Side-chain replacements in an antibody Fv against CutA

The binder covered a mixed surface on the cation tolerance protein CutA from Thalassospira: a proline-containing loop with accessible backbone groups, parts of the nearby helices, and strands bearing aromatic side chains. Acidic residues lay in all three regions. Every structure and outcome described here came from computational prediction, and no affinity was measured.

Target sequence: MVMAYVTVPDMDCARKIARSALGARLAACANILPSMTSVYEWNGEVEEASETVLLLKTEKQIFSKLQAHVLDIHPYDTPCVLEVPLGRINDGYAAWLHQQVS

Starting Fv: VH: EVQLVQSGAEVKKPGASVKVSCKASGYNFLLYRMHWVRQAPGQGLEWIGYIAPSYGRATYARKFQGRVTMTADTSTSTVYMELSSLRSEDTAVYYCARNGGPRSFYFKYWGQGTLVTVSS VL: DVQVTQSPSSLSASVGDRVTITCRSSQSVFVSNGKYAVSWYLHKPGKAPQLLIYEASTRASGVPDRFSGSGSGTDFTLTISSLQPEDFATYYCQQYDLTIITFGQGTKVEIK

Predicted starting complex, target first:
């Protein structure tokens, strides 16, 4: 099982991407962390931006399709859609997750 | 210095296809989507779509789906827009355009435009 | 699909006039980093569009102070405080809905 780590501009964007991925049965659920500060260098300056974190839980063999799906609807020119591998998970949750993306 | 240089003017017959190029320089080609916008005579600006060169996928406006194909050649930092089944109303100046930054939502950089004329 | 309507479609004005152009979206405009993704462009025949305003109210580099942008939600405004001879052109607003970009139909500003 894996988690897609996705950074997005705001809560509305996160909700739209989450609903699209669940509707396509590419993710079982989404967790949205409404507030995050990105710190990065751009044009020689360190900048800060307020963003939202979207976490999408899915199966490892589905991740490539989920990533392509998210990239197609993500508003940034260079989106962040990362795979976070997961270790052990409780059996009931794993069974539920599998049913959601089958 | 960011530069977007487009291919030259084209004259086509109805039913043909046209392929317009946009060669990018002065920035990391893989960090930015390349958009295409046109203006027909007496009409407004019309967004056609974009391509993301890093993974070669494109998104098209509903009006153009089925008739437009965008591709990118990362070795030459060039994008292509091909419009098929041309009609007289496709006569327009076609522009490539890029956002100001990778998380920006405004077209700061524009190609010089390519006139495509569709006539019998 | 998002629809974007500019008002008026055209206007006649004299040098020195105050000009106001509005842009209305059929849905709330996309927000990034606390700023609306609304831009205004000036377009003259034979030239590429020129960015005037981005993020609803920020003037692009080299754009004169007479241009200003404002608005929120679905309603945005471009104001030219004192029209100059070089300002006779067509003006477009632009907005995003995720990956989809929509231009307003344009406002032609003509000399009276």
């Amino acid at each position: 099982m894996v988690m897609a780590y996705v950074t997005v501009p705001d809560m509305d964007c996160a909700r739209k991407i989450a609903r699209s991925a669940l509707g396509a049965r590419l993710a079982a659920c989404a967790n949205i962390l409404p507030s995050m500060t990105s710190v990065y260098e751009w044009n020689g300056e360190v900048e800060e931006a307020s963003e939202t974190v979207l976490l999408l839980k899915t199966e490892k063999q589905i991740f490539s399709k989920l990533q392509a799906h998210v990239l197609d609807i993500h508003p940034y020119d260079t989106p962040c859609v990362l795979e976070v591998p997961l270790g052990r998970i409780n059996d009931g949750y794993a069974a539920w997750l599998h049913q959601q993306v089958s | 210095e960011v530069q977007l240089v487009q291919s030259g003017a084209e004259v086509k017959k109805p039913g043909a296809s046209v392929k317009v190029s946009c060669k990018a320089s002065g920035y990391n080609f893989l960090l930015y989507r390349m958009h295409w916008v046109r203006q027909a005579p007496g009409q407004g600006l019309e967004w056609i779509g974009y391509i993301a060169p890093s993974y070669g996928r494109a998104t098209y406006a509903r009006k153009f789906q089925g008739r437009v194909t965008m591709t990118a050649d990362t070795s030459t930092s060039t994008v292509y827009m091909e419009l098929s089944s041309l009609r007289s109303e496709d006569t327009a100046v076609y522009y490539c355009a890029r956002n100001g930054g990778p998380r920006s939502f405004y077209f700061k950089y524009w190609g010089q435009g390519t006139l495509v004329t569709v006539s019998s | 699909d998002v629809q974007v309507t500019q008002s008026p479609s055209s206007l006649s004005a004299s040098v020195g006039d105050r000009v106001t152009i509005t842009c209305r979206s059929s849905q709330s405009v996309f927000v990034s980093n606390g700023k609306y993704a609304v831009s205004w462009y000036l377009h003259k025949p034979g030239k590429a569009p020129q960015l005037l305003i981005y993020e609803a109210s920020t003037r692009a580099s080299g754009v004169p102070d007479r241009f200003s942008g404002s608005g929120s939600g679905t309603d945005f405004t471009l104001t030219i405080s004192s029209l100059q001879p070089e300002d006779f052109a067509t003006y477009y607003c632009q907005q995003y809905d995720l990956t989809i970009i929509t231009f307003g139909q344009g406002t032609k500003v003509e000399i009276k």

Binder residues carry H: for the heavy chain or L: for the light chain, and target residues have no prefix. Numbering is sequential along each chain and follows no antibody scheme. Each variant was made from and compared with the baseline, the best design up to that point.

In the starting model, H:Arg33 in CDR-H1 hydrogen-bonded to the backbone of Leu71, His74, Pro75 and Tyr76. CDR-H3 lay against Trp42 and the loop from Pro75 to Asp77. Salt bridges joined H:Arg57 in CDR-H2 to Asp72 and L:Asp97 in CDR-L3 to Lys16, while CDR-L1 reached Pro9, Ala49 and Ser50.

The first variant combined H:Leu31→Gln, H:Tyr55→Ala, H:Gly100→Pro and H:Phe105→Ile, and scored far below the baseline. H:Tyr55 had rested on Leu71, H:Phe105 had covered Pro75 and Tyr76, and the H:Leu31 backbone had bonded to Thr78. The variant could not be placed reliably. Losing the aromatic packing may have hurt, but no replacement could be singled out.

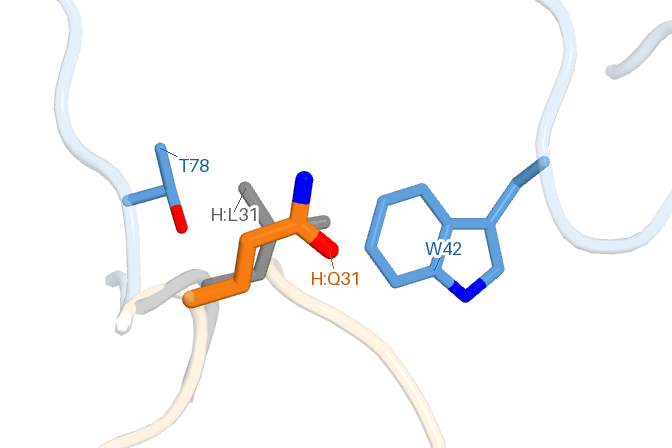
H:Leu31→Gln near Trp42 and Thr78, with the old side chain in gray, the new one in orange and target residues in blue. Dashes in these pictures mark polar contacts in a single prediction; the text counts only contacts that most of the models share.

H:Leu31→Asn with L:Leu98→Thr was predicted to bind far worse. H:Asn31 kept the backbone bond to Thr78 and touched Trp42. In CDR-L3, L:Leu98 had packed against Cys13 and Lys16; threonine hydrogen-bonded to Lys16 and touched Pro75, but left Cys13. A longer nonpolar side chain may suit that helix better, although either replacement could have caused the drop.

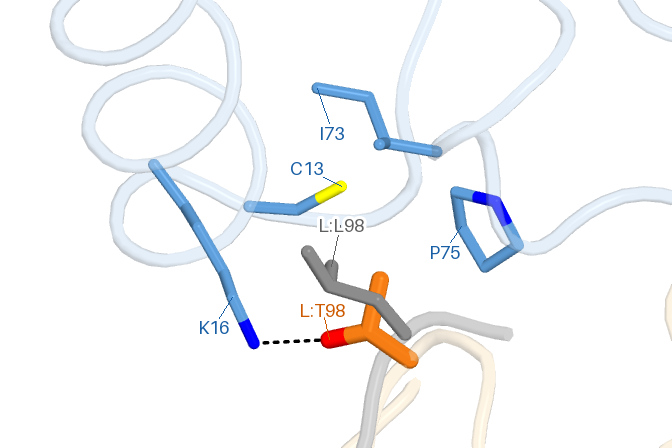
L:Leu98→Thr with Cys13, Lys16, Ile73 and Pro75.

Predicted affinity decreased sharply with H:Leu31→Asp, H:Arg57→Leu, H:Pro102→Glu and L:Val31→Tyr. No dependable pose emerged. The set removed the arginine paired with Asp72 and the proline lying on Trp42. It also added carboxylates at positions that had bonded to Asp77 and Thr78, so repulsion from Asp77 was a plausible contributor.

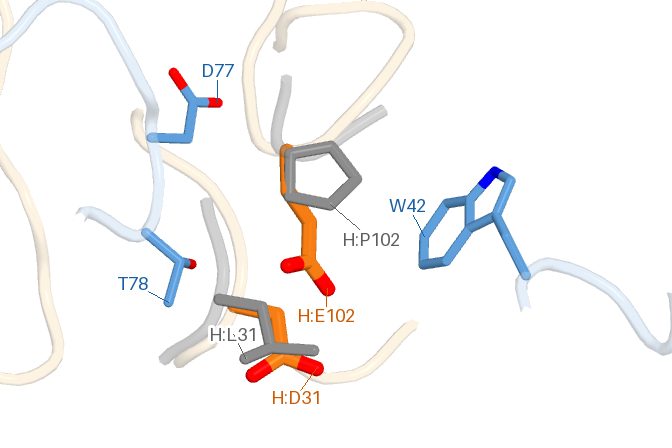
H:Pro102→Glu and H:Leu31→Asp laid onto the earlier design's pose, beside Trp42, Asp77 and Thr78.

The variant carrying H:Pro102→Met and L:Ser32→Leu scored about level with the baseline and was not kept. Methionine preserved the Trp42 packing and the backbone bond to Asp77, suggesting that neither required proline. L:Leu32 settled against Pro9 and Pro75, but L:Phe30 lost Pro9 and H:Phe105 lost Tyr76, among other shifts. Gains and losses may have cancelled.

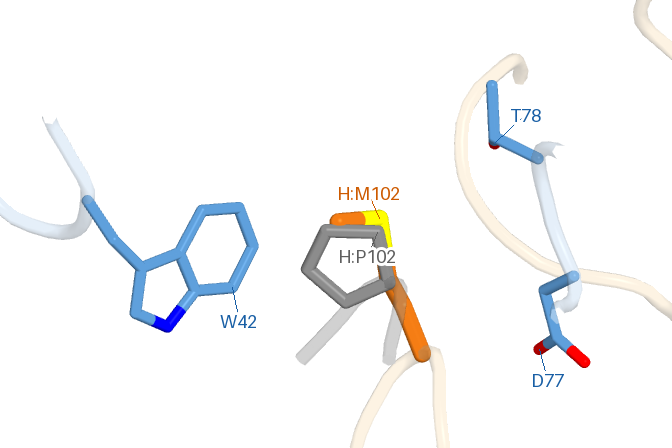
H:Pro102→Met beside Trp42, Asp77 and Thr78.

H:Gly100→Pro alone came out behind in the prediction. Neither residue at this CDR-H3 position made lasting contact with the target. Elsewhere, H:Tyr32 and L:Tyr96 gained contacts, while H:Tyr55 lost its hydrogen bond to Leu71 and L:Phe30 left Pro9. These exchanges did not clearly explain the result; proline may have restricted a backbone that benefited from glycine's freedom.

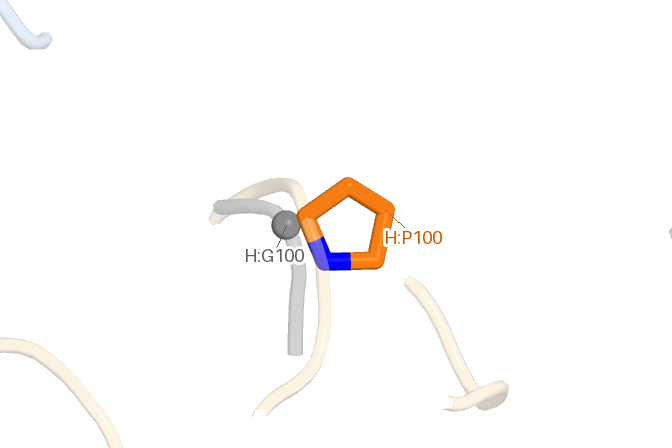
H:Gly100→Pro, with no target residue close enough to be drawn.

H:Thr59→Asn and H:Gly101→Tyr left predicted affinity essentially unchanged. H:Asn59 only grazed Asp72, as threonine had. The new CDR-H3 tyrosine packed against Trp42, while L:Asn33 lost its contact with Ala49. The added aromatic contact brought no net benefit in this pair, and the starting design remained the baseline.

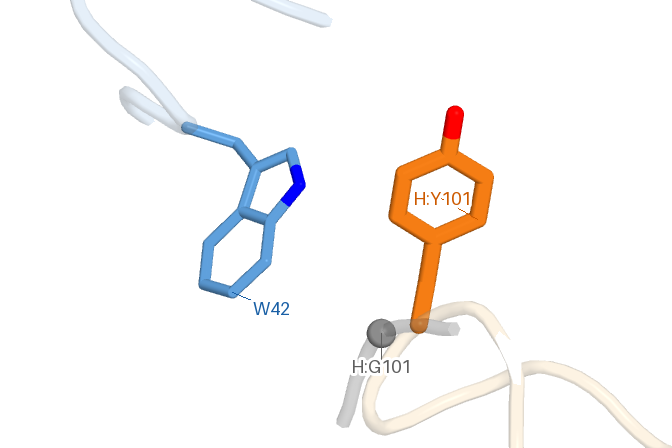
H:Gly101→Tyr next to Trp42.

Together, H:Arg33→Gly, H:Arg57→Lys, H:Thr59→Asn and H:Phe105→Ala were predicted to weaken binding greatly. The complex had no trustworthy arrangement. Glycine could not supply arginine's side-chain hydrogen bonds to the target backbone, and alanine lacked the ring that had covered Pro75 and Tyr76. A weaker hold on that loop was a likely cause, though the partner of Asp72 had also changed.

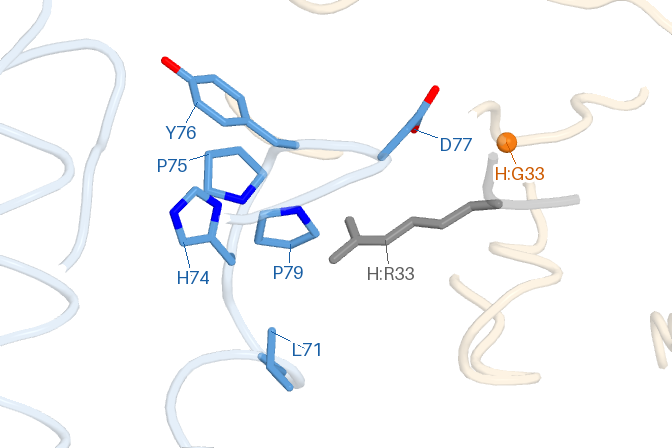
H:Arg33→Gly with Leu71, His74, Pro75, Tyr76, Asp77 and Pro79.

The single replacement H:Arg57→Tyr scored far below the baseline. Arginine had formed a salt bridge with Asp72 on a target helix, and with tyrosine the binder's position became uncertain. A neutral phenol can donate a hydrogen bond but cannot pair charges, which suggested that this salt bridge was an important anchor.

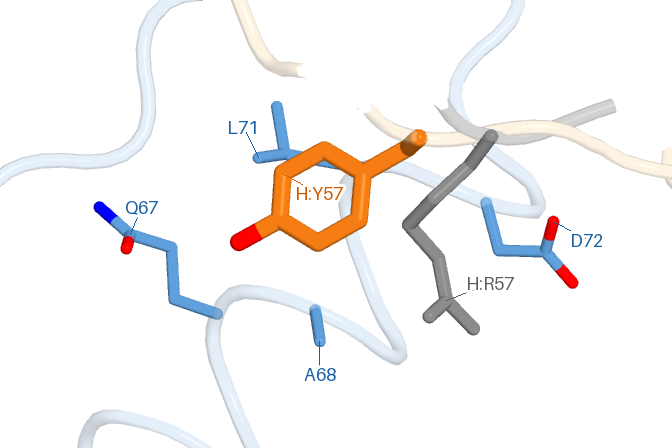
H:Arg57→Tyr with Gln67, Ala68, Leu71 and Asp72.

H:Tyr55→Arg, also in CDR-H2, scored above the baseline and was carried forward. Tyrosine had packed against Leu71 and bonded to its backbone. Arginine kept the packing and exchanged the hydrogen bond for a salt bridge to Asp72. Its long aliphatic stem and charged tip apparently suited these adjacent nonpolar and acidic residues. Elsewhere, H:Phe105 gained Pro9, L:Phe30 lost Pro75, and H:Arg33 lost its bond to Leu71.

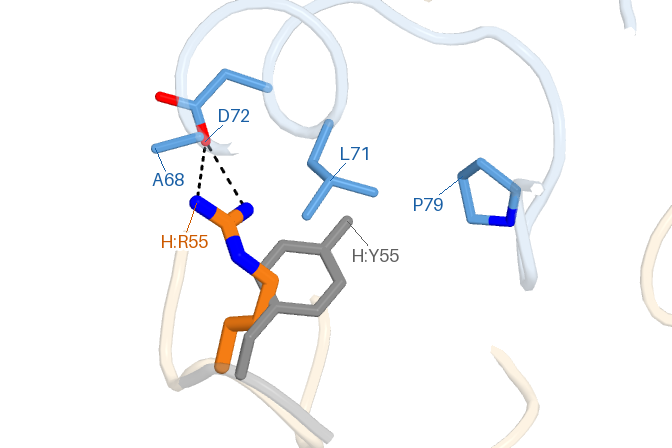
H:Tyr55→Arg with Ala68, Leu71, Asp72 and Pro79.

On the new baseline, H:Tyr32→Trp with H:Arg103→Asp was predicted to bind much worse. H:Tyr32 had lain against Trp42, and H:Arg103 had engaged Tyr40 and Tyr76 while pairing with Glu51. The variant gave no reliable pose. Reversing the charge near Glu51 was probably unfavorable, but the bulk of tryptophan could also have contributed.

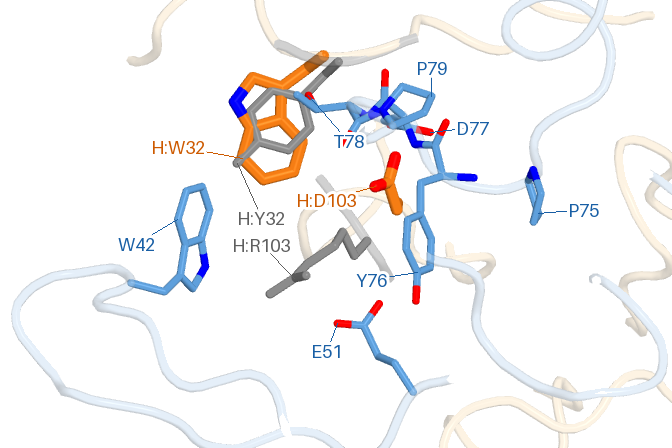
H:Arg103→Asp and H:Tyr32→Trp laid onto the earlier design's pose, with target residues including Trp42, Glu51, Tyr76 and Asp77.

A variant with H:Arg57→Glu, L:Phe30→Glu, L:Asp97→Gly and L:Leu98→Val came out far behind in the prediction. Its placement was too uncertain to assign contacts. It lacked the side chains that had bridged from H:57 to Asp72 and from L:97 to Lys16, and it shortened the residue on Cys13. The glutamates occupied positions that had faced Asp72 and Asp10, where like charges might repel.

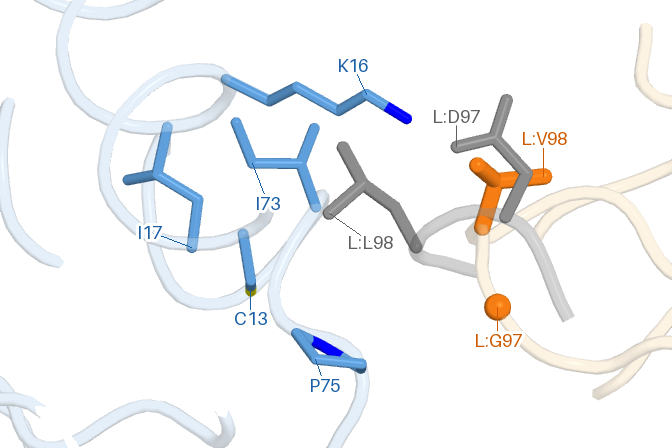
L:Leu98→Val and L:Asp97→Gly laid onto the earlier design's pose, near Cys13, Lys16, Ile17, Ile73 and Pro75.

H:Tyr32→His scored about the same as the baseline and was not adopted. Histidine maintained the CDR-H1 packing on Trp42 and added a hydrogen bond to Asp77. A smaller ring therefore seemed acceptable. The extra bond gave no evident gain, perhaps because polar groups must give up water to pair.

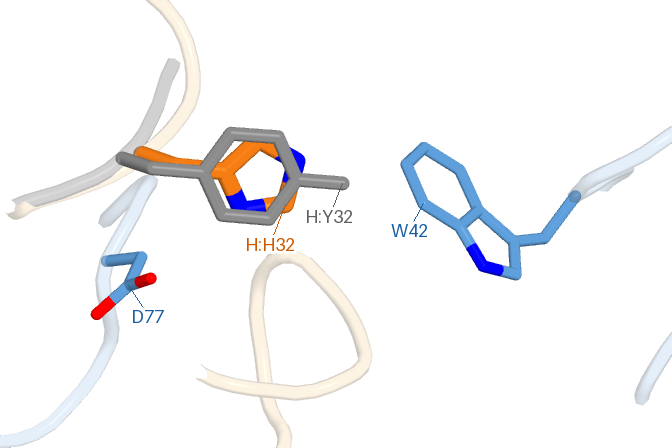
H:Tyr32→His with Trp42 and Asp77.

With H:Arg55→Ser, predicted affinity decreased. The Leu71 packing and this position's salt bridge to Asp72 both disappeared, and serine formed no persistent contact in their place. It was presumably too short to reach the helix, besides lacking the charge.

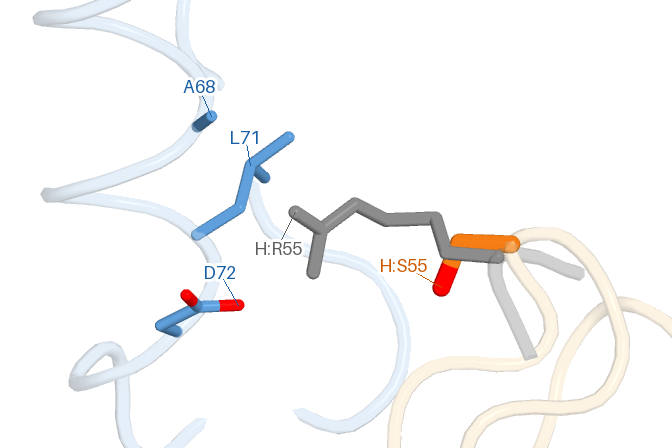
H:Arg55→Ser with Ala68, Leu71 and Asp72.

The CDR-H3 pair H:Asn99→Arg and H:Pro102→Ile was predicted to strengthen binding, and both entered the baseline. Asparagine's hydrogen bond to Asp77 became a salt bridge, and the arginine also bonded to the Pro75 backbone. Isoleucine retained the Trp42 contact and the backbone bond to Asp77, lost the one to Thr78, and packed against both Asp77 and Thr78. L:Tyr96 gained Pro75 as L:Phe30 lost Pro9. Charge pairing and fuller packing around the target loop could each have helped; their shares were not separated.

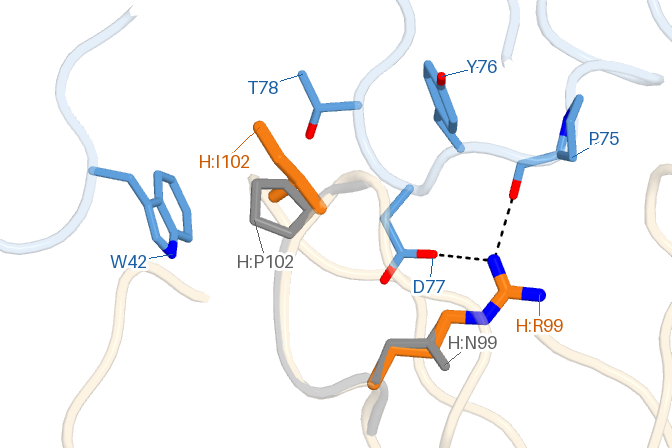
H:Pro102→Ile and H:Asn99→Arg with Trp42, Pro75, Tyr76, Asp77 and Thr78.

H:Leu31→Lys, H:Arg99→His, H:Arg103→Val and L:Thr99→Asn together scored far below this baseline. No convincing complex was obtained. Histidine, shorter and mostly neutral, was unlikely to reproduce the bridge to Asp77, and valine lacked the reach and donors that H:Arg103 had used at Tyr40. L:Thr99 had packed against Ile73. Adding a positive charge at H:31 did not rescue the set.

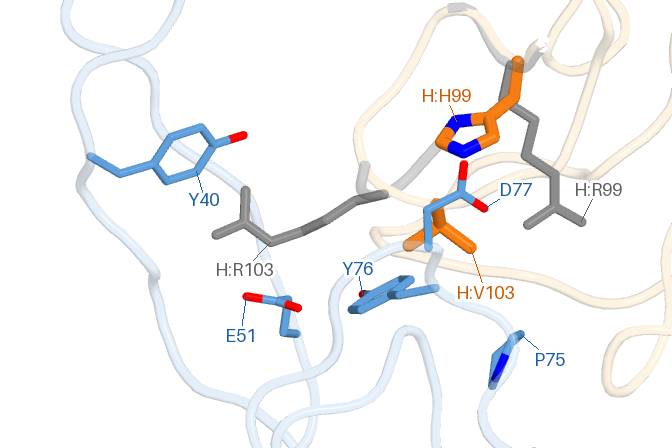
H:Arg103→Val and H:Arg99→His laid onto the earlier design's pose, with Tyr40, Glu51, Pro75, Tyr76 and Asp77.

The combination of H:Leu31→Asp, H:Arg55→Lys, H:Arg57→His and L:Ser32→Glu was predicted to bind worse. H:Asp31 kept the backbone bond to Thr78, and L:Glu32 merely brushed Pro9 and Ser50. Asp72 lost its salt bridges: H:His57 still hydrogen-bonded and packed there, but H:Lys55 made only glancing contact with Leu71. This loss was a likely cause, and in this setting lysine did not stand in for arginine despite sharing its charge.

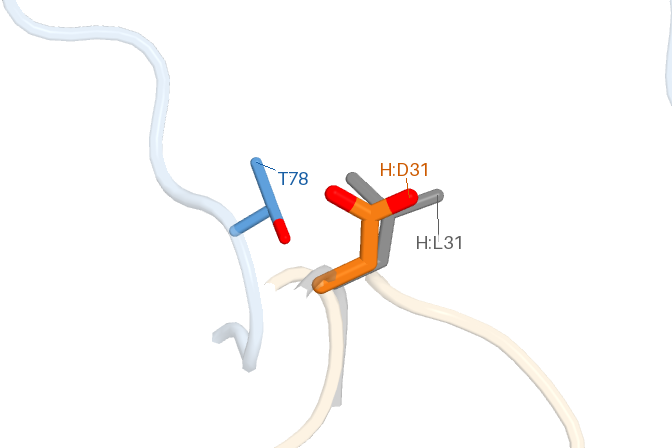
H:Leu31→Asp beside Thr78.

H:Arg55→Ser, now in the presence of H:Arg99 and H:Ile102, again came out behind in the prediction. Serine held neither Leu71 nor Asp72. H:Arg33 recovered its bond to the Leu71 backbone, which evidently did not compensate. The preference for arginine over serine thus held in both backgrounds.

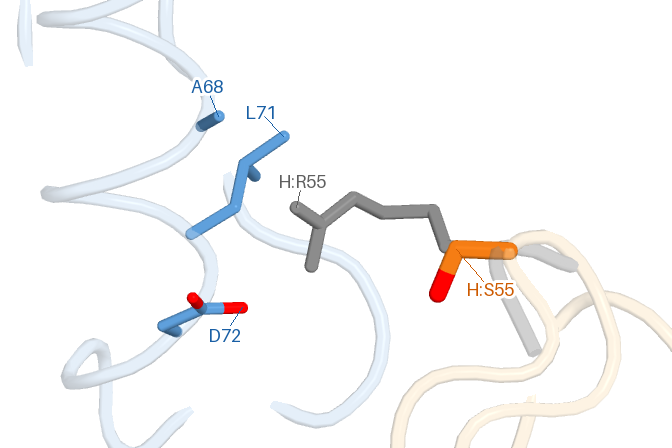
H:Arg55→Ser near Ala68, Leu71 and Asp72.

With H:Ile102→Arg, L:Val31→Ile, L:Asn33→Asp and L:Leu98→Met, predicted affinity increased, and all four were kept. H:Arg102 gave up isoleucine's contacts with Asp77 and Thr78 but stayed on Trp42, packed and hydrogen-bonded with Tyr40, and bridged to Glu51. Arginine's flat, charged end is well suited to aromatic rings beside an acid. H:Arg103 shifted from Tyr40 toward Ala49 and the Ser50 backbone, and H:Tyr32 gained a bond to Asn43.

In the light chain, L:Met98 lay across Cys13, Lys16 and Ile17, whereas leucine in the preceding baseline had packed only against Lys16. L:Ile31 remained marginal, and L:Asp33 lost asparagine's bond to Ser50. The contacts pointed to H:Arg102 and L:Met98 as plausible contributors, but neither was tested alone.

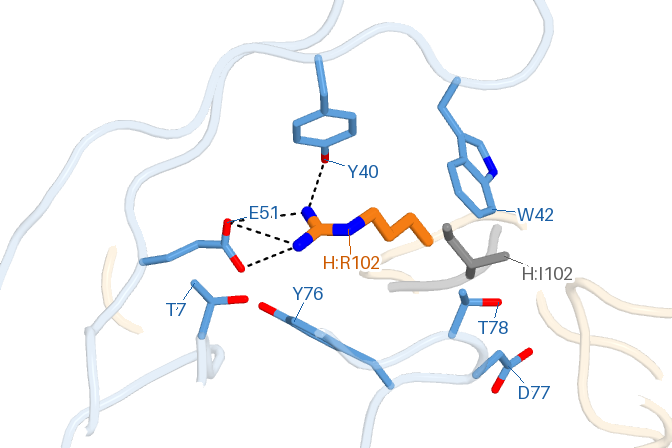
H:Ile102→Arg with Thr7, Tyr40, Trp42, Glu51, Tyr76, Asp77 and Thr78.

That variant was the best overall and scored far above the starting design, with a confidently predicted interface. Its net replacements were H:Tyr55→Arg, H:Asn99→Arg, H:Pro102→Arg, L:Val31→Ile, L:Asn33→Asp and L:Leu98→Met.

Final Fv: VH: EVQLVQSGAEVKKPGASVKVSCKASGYNFLLYRMHWVRQAPGQGLEWIGYIAPSRGRATYARKFQGRVTMTADTSTSTVYMELSSLRSEDTAVYYCARRGGRRSFYFKYWGQGTLVTVSS VL: DVQVTQSPSSLSASVGDRVTITCRSSQSVFISDGKYAVSWYLHKPGKAPQLLIYEASTRASGVPDRFSGSGSGTDFTLTISSLQPEDFATYYCQQYDMTIITFGQGTKVEIK

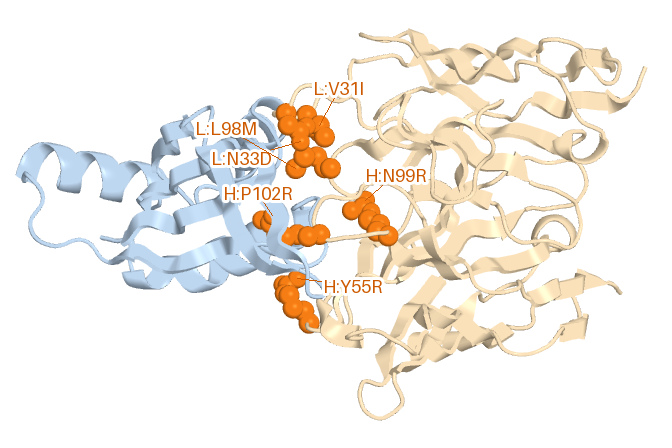
The whole final complex, with the target in pale blue, the binder in pale orange and side chains that differ from the start as orange spheres.

The predictions favored heavy-chain arginines placed to meet particular target acids. The firmest evidence, from single replacements, was for H:Arg55 and H:Arg57 at Asp72, with the former also packing on Leu71. Combined variants supported H:Arg99 at Asp77, H:Arg102 and H:Arg103 around Glu51 and the neighboring aromatics, and H:Arg33 along the backbone from His74 to Tyr76.

Around these, the favored models had a ring at H:32 against Trp42, where tyrosine and histidine scored alike, and H:Phe105 over Pro9, Pro75 and Tyr76. The light chain supplied a long nonpolar side chain at L:98, L:Asp97 opposite Lys16, and L:Thr99 against Ile73, although none of these was varied alone. The predictions disfavored serine at H:55, tyrosine at H:57 and proline at H:100, along with combinations that put carboxylates at heavy-chain contact positions or trimmed the large side chains holding the target loop.